The target is a winged helix family transcriptional regulator from the Terrabacteria group, or possibly one domain of it.

Target sequence: MPVELTYKEFELLRFMAARPGKVFTRETLLEQVWGYDYFGGARTVDVHIRRIRSKIEREGRTYIRTVRGVGYIFEPLENPDPHLAGGDPAPKGPSH

Starting nanobody, numbered sequentially rather than by an antibody scheme: QVQLQESGGGLVQPGGSLRLSCAASGFTDNFSVDYWVRQAPEKGLEWVSTISDDGSYVYYADSVKGRFTVSRDNAKNTLYLQMNSLKPEDAAQYYCAKLVFYPDREWYEYRGQGTQVTVSS

Folding the sequences together gives this model.
Amino acid sequence: MPVELTYKEFELLRFMAARPGKVFTRETLLEQVWGYDYFGGARTVDVHIRRIRSKIEREGRTYIRTVRGVGYIFEPLENPDPHLAGGDPAPKGPSH
Amino acid sequence: QVQLQESGGGLVQPGGSLRLSCAASGFTDNFSVDYWVRQAPEKGLEWVSTISDDGSYVYYADSVKGRFTVSRDNAKNTLYLQMNSLKPEDAAQYYCAKLVFYPDREWYEYRGQGTQVTVSS
Repeated sequence: MPVELTYKEFELLRFMAARPGKVFTRETLLEQVWGYDYFGGARTVDVHIRRIRSKIEREGRTYIRTVRGVGYIFEPLENPDPHLAGGDPAPKGPSH
Repeated sequence: QVQLQESGGGLVQPGGSLRLSCAASGFTDNFSVDYWVRQAPEKGLEWVSTISDDGSYVYYADSVKGRFTVSRDNAKNTLYLQMNSLKPEDAAQYYCAKLVFYPDREWYEYRGQGTQVTVSS
């Protein structure tokens, strides 16, 4: 199924995916994706990363990893630890 | 109409080499990122290597760095994984994947059916 992203979500994901394995700070991502003259805070990056993850990281697949204290990296993984994927996995049914 | 087809798996002795291929058909003119993952019998899926659209950035899992080389031939629409100095722990089903960024802000992942690599004496 294709996933539709907002303009900035798409640009952010594409920027990181063009440079897999490279760690980017929030400040660098803000400057490169939103531009030099953007006056919003670096938390704008965090919000967009969360939105991207909620749209594309399903069924145990992850693509963006948080590097604690540093920033973000594009790194596709399969079946990661659910606690590292940014939340609990979806329940299989109402009766767990 | 799009398709990914892995090939090049087989049986090899420890220390040997194999070259996996992933032929892409129906993909043209879109930015994409390609990667290899593998699944061993008693393990979950493990990411192996990623290559950028133009091949200028490559990234490897620590477990294969220095032994495996990912590359792409865009004229043939083919992704490669050269595997040298193979170890028993490299035995797995190997899958290629392509992440495509379409012009209308659509993002899509494609995956092949896999090719088996067996390492035994």

All structures and outcomes here come from computational prediction, not from laboratory measurement.

The first mutant carries F31G and Y35R and is predicted to bind far worse than the starting design, the initial baseline. In the binder's CDR1, F31 lies against target helix residues R14, A17 and A18, while Y35 touches target P76 and hydrogen bonds to E78. The mutant cannot be placed reliably on the target. Losing either ring could matter, and the two effects cannot be separated.

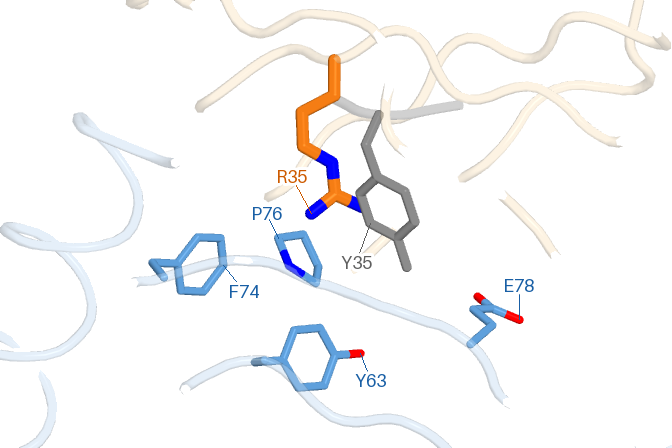
Y35R near target Y63, F74, P76 and E78, with the old side chain gray, the new one orange and target residues blue. These views use one predicted model apiece and draw its polar contacts as dashes; the discussion ignores those that don't recur across predictions.

For F31Y, predicted affinity is lower than the baseline's. The change adds only a hydroxyl to the ring that covers target R14, A17 and A18, yet the binding mode becomes uncertain. This patch of helix may have little room for a longer, polar-tipped ring.

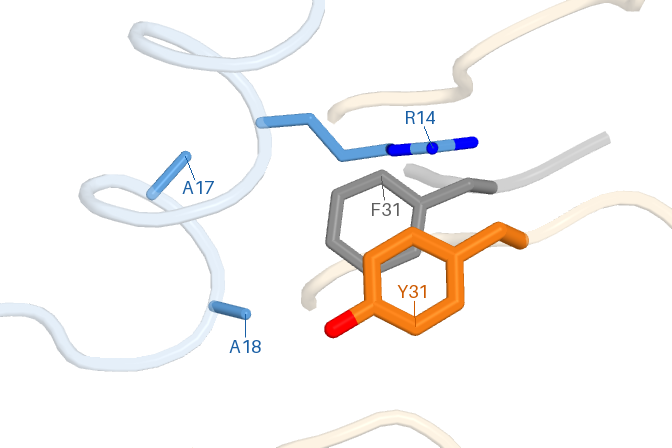
F31Y beside target R14, A17 and A18.

Y57Q is predicted to reduce affinity sharply. Y57, in the binder's CDR2, rests on target loop residues R19 and P20, and no dependable complex emerges with glutamine. Aromatic rings often pair well with proline and arginine, so a flexible amide probably makes a poor substitute.

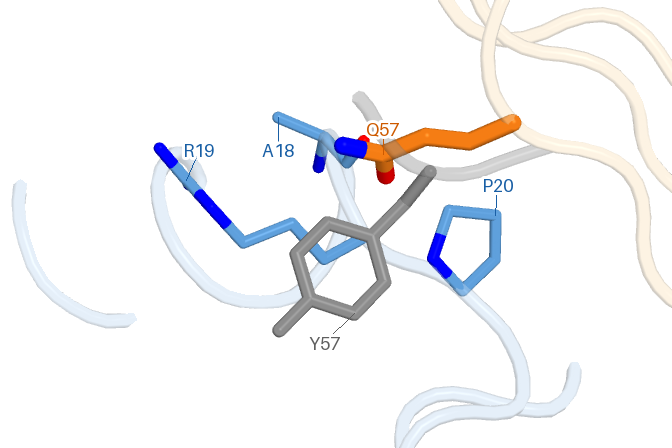
Y57Q with target A18, R19 and P20.

The computed effect of V33I with E109V on binding is negative. The binder's V33, in CDR1, touches target A17, while its E109, in CDR3, forms a salt bridge with target R61 and a hydrogen bond with Y63. Valine's side chain can make neither polar link, but the mutant's placement is unresolved and either change could be responsible.

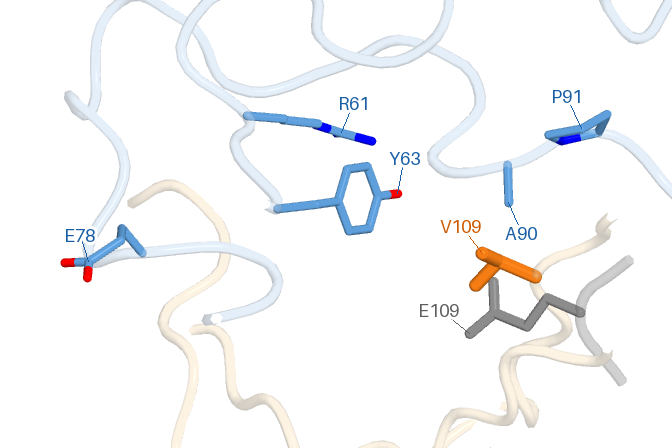
E109V near target R61, Y63 and E78.

Here Y57E with R105W lowers predicted binding. Besides losing the ring over target R19 and P20, the binder gives up a CDR3 arginine that pairs with target E4, hydrogen bonds to the L5 backbone and lies along Y7 and F10. Tryptophan cannot replace the charge, and the modelled complex is too uncertain to show what it does instead.

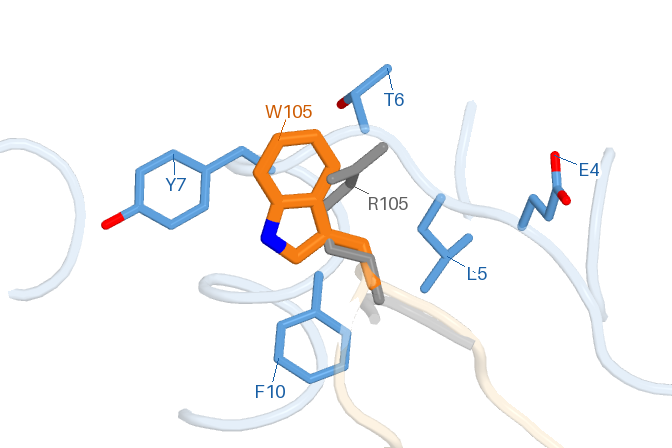
R105W beside target E4, L5, Y7 and F10.

Next to the baseline, the mutant with V33T and Y59H is expected to bind about equally well. T33 hydrogen bonds to the backbone of target A17, a residue that valine simply touches. In CDR2, H59 keeps tyrosine's contact with target G21 and its hydrogen bond to E75, but no longer reaches I73. Elsewhere, CDR3 loses main-chain hydrogen bonds to target V3 and L5 and a contact with P2. Gains and losses may cancel, and neither change is kept.

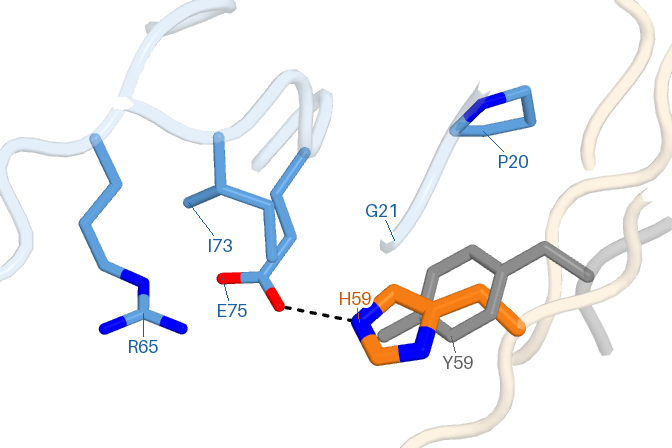
Y59H near target G21, I73 and E75.

With F31Y and V33I together, modelled affinity is far lower than the baseline's. Both changes enlarge binder side chains that meet target A17, and no clear binding mode results. Crowding against the helix is a plausible reason, and the drop exceeds that of F31Y alone.

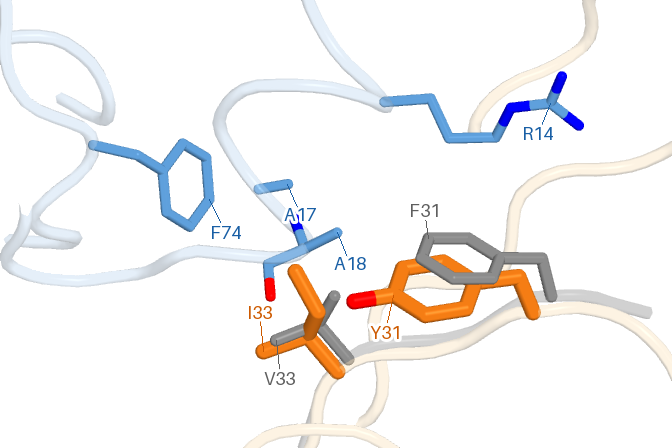
F31Y and V33I with target R14, A17, A18 and F74.

V33I alone is predicted to weaken affinity greatly. Isoleucine adds a single carbon to the valine that touches target A17, which is enough to leave the binder without a reliable position. Since the valine-sized threonine is tolerated alongside Y59H, size seems to matter more here than polarity.

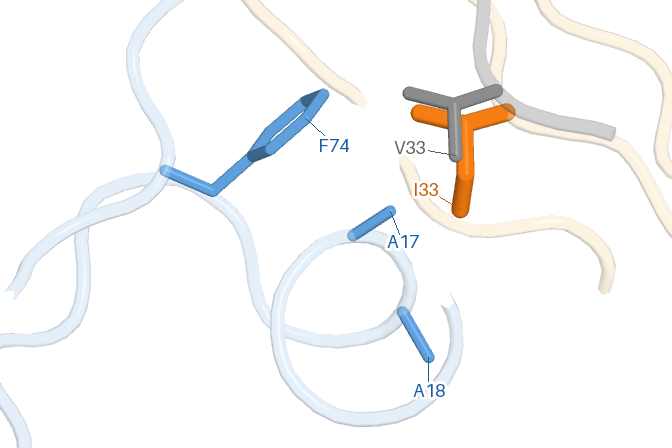
V33I beside target A17, A18 and F74.

The effect of F101I with R105W on predicted binding is strongly negative. F101, in the binder's CDR3, sits among target F10, L13, R14 and A17, a largely hydrophobic helix face. Isoleucine probably covers less of it, and R105W again removes the salt bridge to target E4. No trustworthy structure shows the new contacts, and neither change is isolated.

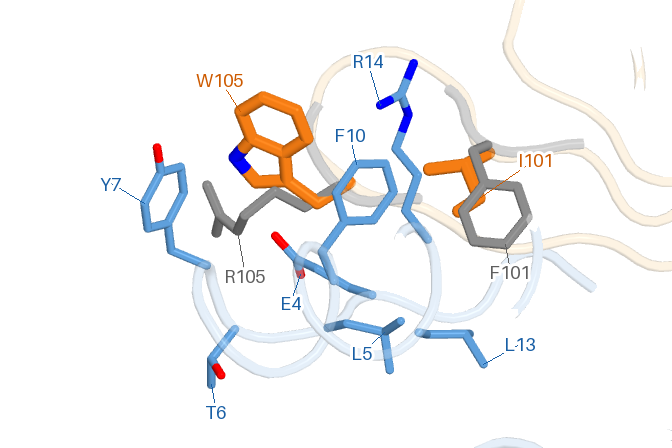
F101I and R105W laid onto the baseline's pose, with target E4, Y7, F10, L13 and R14.

Together, F31V and W107V raise predicted binding. Of the three helix contacts, V31 retains only target R14. In CDR3, V107 keeps the main-chain hydrogen bond to target V3, but its side chain meets target L5, F10 and L13, where tryptophan meets V3, L13, I56 and Y63. Binder V33 gains target P20 and F74, and binder T50 gains P76, although binder Y35 loses its hydrogen bond to E78. Less bulk may let the surfaces settle together more closely. Both changes enter the baseline.

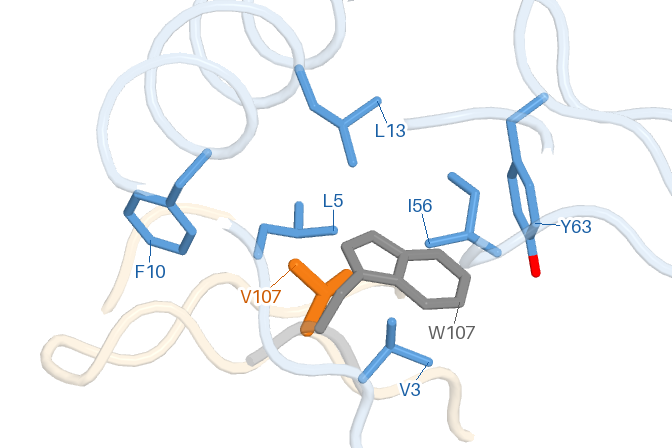
W107V among target V3, L5, F10, L13, I56 and Y63.

Against this new baseline, the mutant with T50V and F101Q is predicted to bind far worse. T50V removes a CDR2 hydroxyl near target P20 and P76, while F101Q puts a polar amide where a ring covers target F10, L13, R14 and A17. Lost hydrophobic contact is a reasonable explanation, but the complex is poorly defined and T50V may contribute.

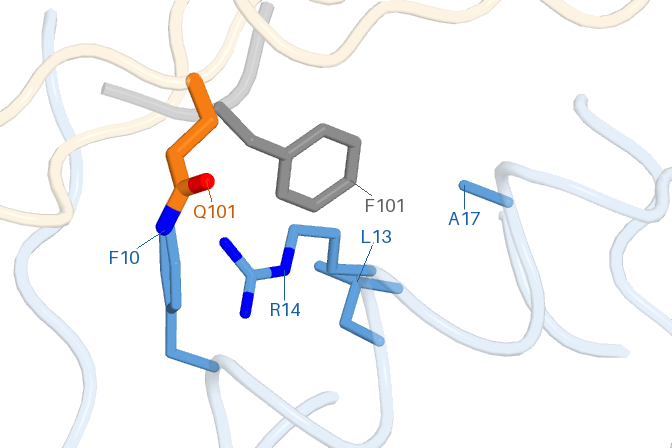
F101Q laid onto the baseline's pose, with target F10, L13, R14 and A17.

For F101H with V107W, computed affinity is much lower, and the binder's orientation is uncertain. In the baseline, binder F101 and V107 both touch target F10 and L13. A smaller, more polar ring at one position and the return of bulky tryptophan at the other may each disturb this shared hydrophobic cluster.

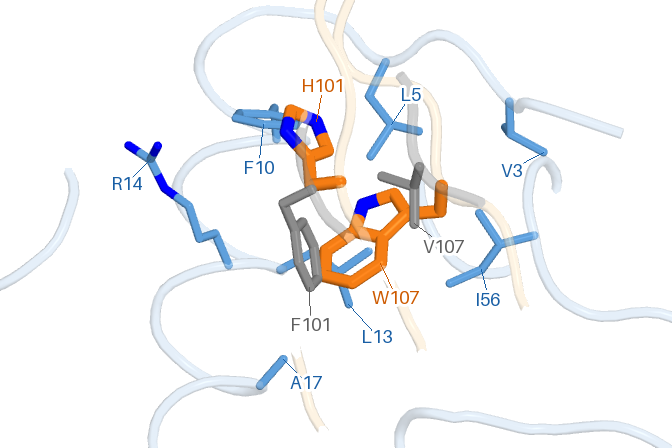
F101H and V107W laid onto the baseline's pose, with target V3, L5, F10, L13 and A17.

R105G with E106S is predicted to cut affinity severely. Binder R105 bridges to target E4 and runs along L5, T6, Y7 and F10, while binder E106 touches target P2. The mutant has no well-supported placement. Glycine removes the arginine's side-chain contacts and may also loosen CDR3, though the share due to serine is unknown.

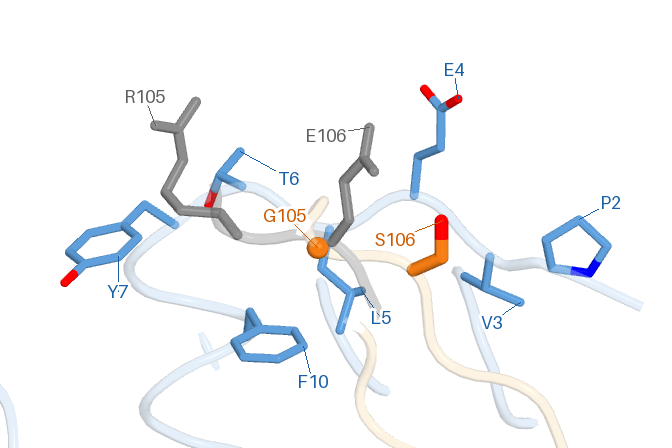
R105G and E106S along target P2, E4, L5, Y7 and F10.

The modelled effect of Y108A on binding is strongly positive. Y108, in the binder's CDR3, touches target M1 and P2 and hydrogen bonds to the M1 backbone. Alanine keeps only the P2 contact, and binder V33 also loses target P20, so the contacts do not explain the gain. One possibility is that a small residue lets CDR3 lie more easily along the start of the target chain. Y108A joins the baseline.

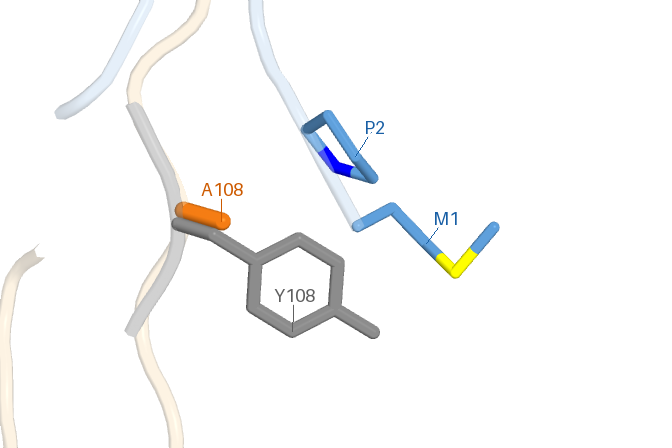
Y108A beside target M1 and P2.

Here V31F raises predicted binding. Valine reaches only target R14, whereas the restored phenylalanine also covers A17 and A18, whose small side chains probably leave a good seat for a flat ring. Binder E106 also gains a contact with target E4. This suggests that the earlier benefit of F31V with W107V comes from position 107. F31 is carried forward.

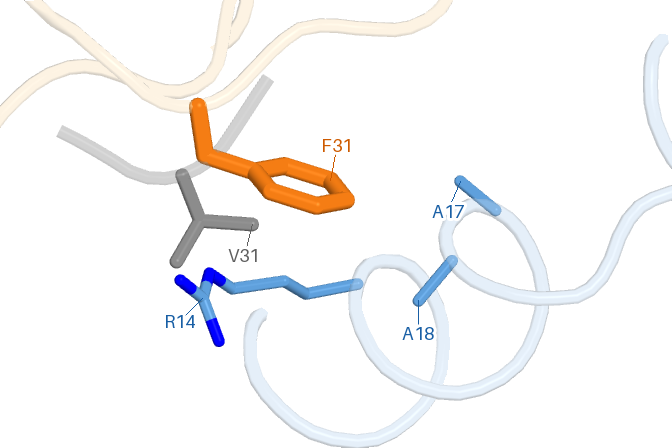
V31F with target R14, A17 and A18.

Next to that baseline, the mutant with Y59H and E106T is predicted to bind better. Binder Y59 at this stage touches target P20, G21, I73 and E75 without a hydrogen bond, whereas H59 touches only G21 and E75 but hydrogen bonds to the latter. Binder T106 keeps target P2 and drops E4, removing a negative charge from beside an acidic residue. Either the new bond or reduced repulsion could help, and both changes pass into the baseline.

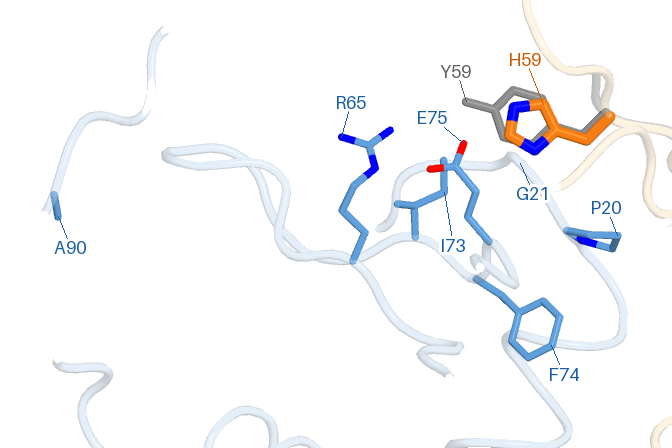
Y59H near target P20, G21, I73 and E75.

With T50Y and F101A, expected affinity is far lower. Binder Y50 meets target P20 and P76 just as threonine does, but A101 retains only target F10, giving up L13, R14 and A17. Binder S52 also loses target P20, while binder R105 gains T6. Uncovering the helix is a likely cost, although the added bulk at position 50 could also play a part.

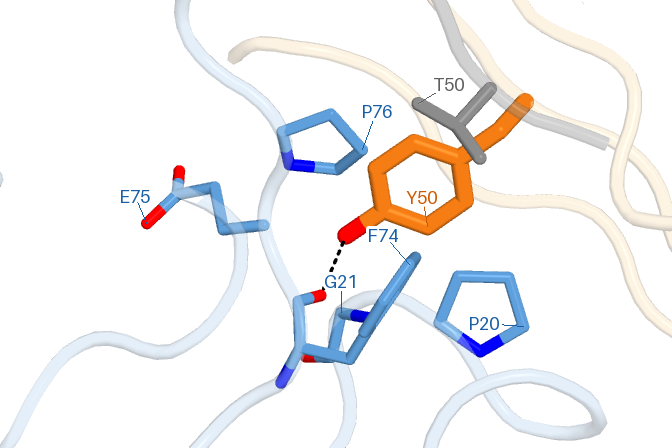
T50Y among target P20, G21, F74, E75 and P76.

V33L with F101I is predicted to reduce affinity substantially. Binder L33 leaves target A17, keeps F74 and picks up P20 and P76, while I101 holds target F10 and L13 but loses R14 and A17. Other contacts shift too: binder F31 loses target R14, for example, and binder Y35 gains a hydrogen bond to target Y63. The new contacts apparently fail to compensate for poorer coverage of the helix.

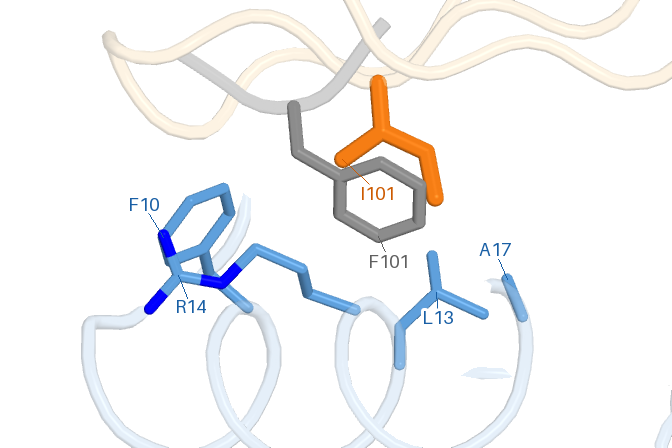
F101I with target F10, L13, R14 and A17.

The effect of F31Y with R105G on computed binding is negative. Binder Y31 still touches target R14 and A18 but loses A17. G105 keeps the main-chain hydrogen bond to target L5, without the salt bridge to E4 or the contacts with Y7 and F10. Both changes plausibly cost something, in line with the earlier mutants carrying them, and the baseline stands.

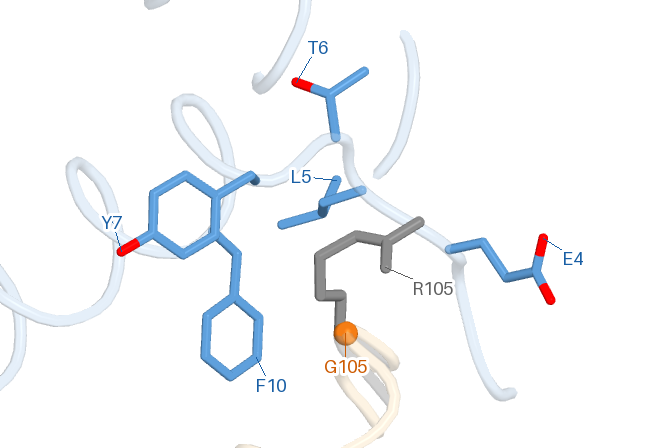
R105G beside target E4, L5, Y7 and F10.

The best design overall carries Y59H, E106T, W107V and Y108A. It is predicted to bind far better than the starting nanobody, and its interface is modelled with confidence.

Final sequence: QVQLQESGGGLVQPGGSLRLSCAASGFTDNFSVDYWVRQAPEKGLEWVSTISDDGSYVHYADSVKGRFTVSRDNAKNTLYLQMNSLKPEDAAQYYCAKLVFYPDRTVAEYRGQGTQVTVSS

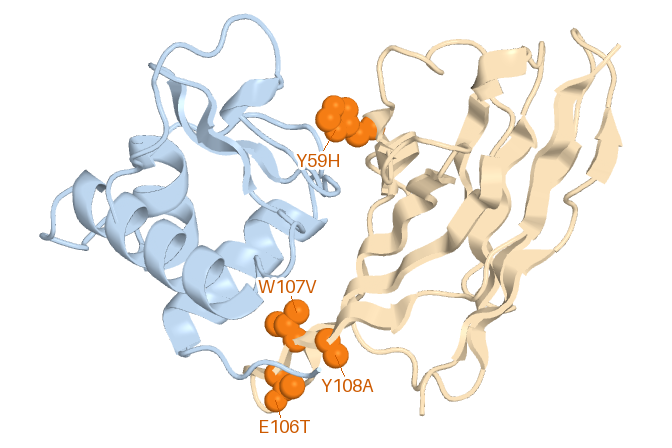
The whole final complex, with the target pale blue, the binder pale orange and the side chains that differ from the start as orange spheres.

The predictions favor a binder that covers the target helix from F10 to A18 with phenylalanines at positions 31 and 101, and keeps a valine-sized residue at 33. They also favor tyrosine at binder position 57, over target R19 and P20, and arginine at 105, pairing with target E4 and lying along Y7 and F10. The evidence for 101 and 105 is consistent but comes entirely from paired changes.

Where CDR3 makes main-chain hydrogen bonds to target V3 and L5, compact side chains fare best after the arginine: threonine at 106, valine at 107 and, most clearly, alanine at 108. Histidine at binder position 59 supplies a hydrogen bond to target E75, though a predicted gain appears only together with E106T. Binder Y35, V37, L45, W47 and L99 cover target Y63 and the stretch from F74 to E78, and binder E109 and R111 form salt bridges with target R61 and E78, respectively, but none of these is tested alone.

The predictions argue against a tyrosine at binder position 31, extra bulk at 33, loss of the ring at 57, a smaller or more polar residue at 101, loss of the arginine at 105, and large aromatic side chains at 107 and 108.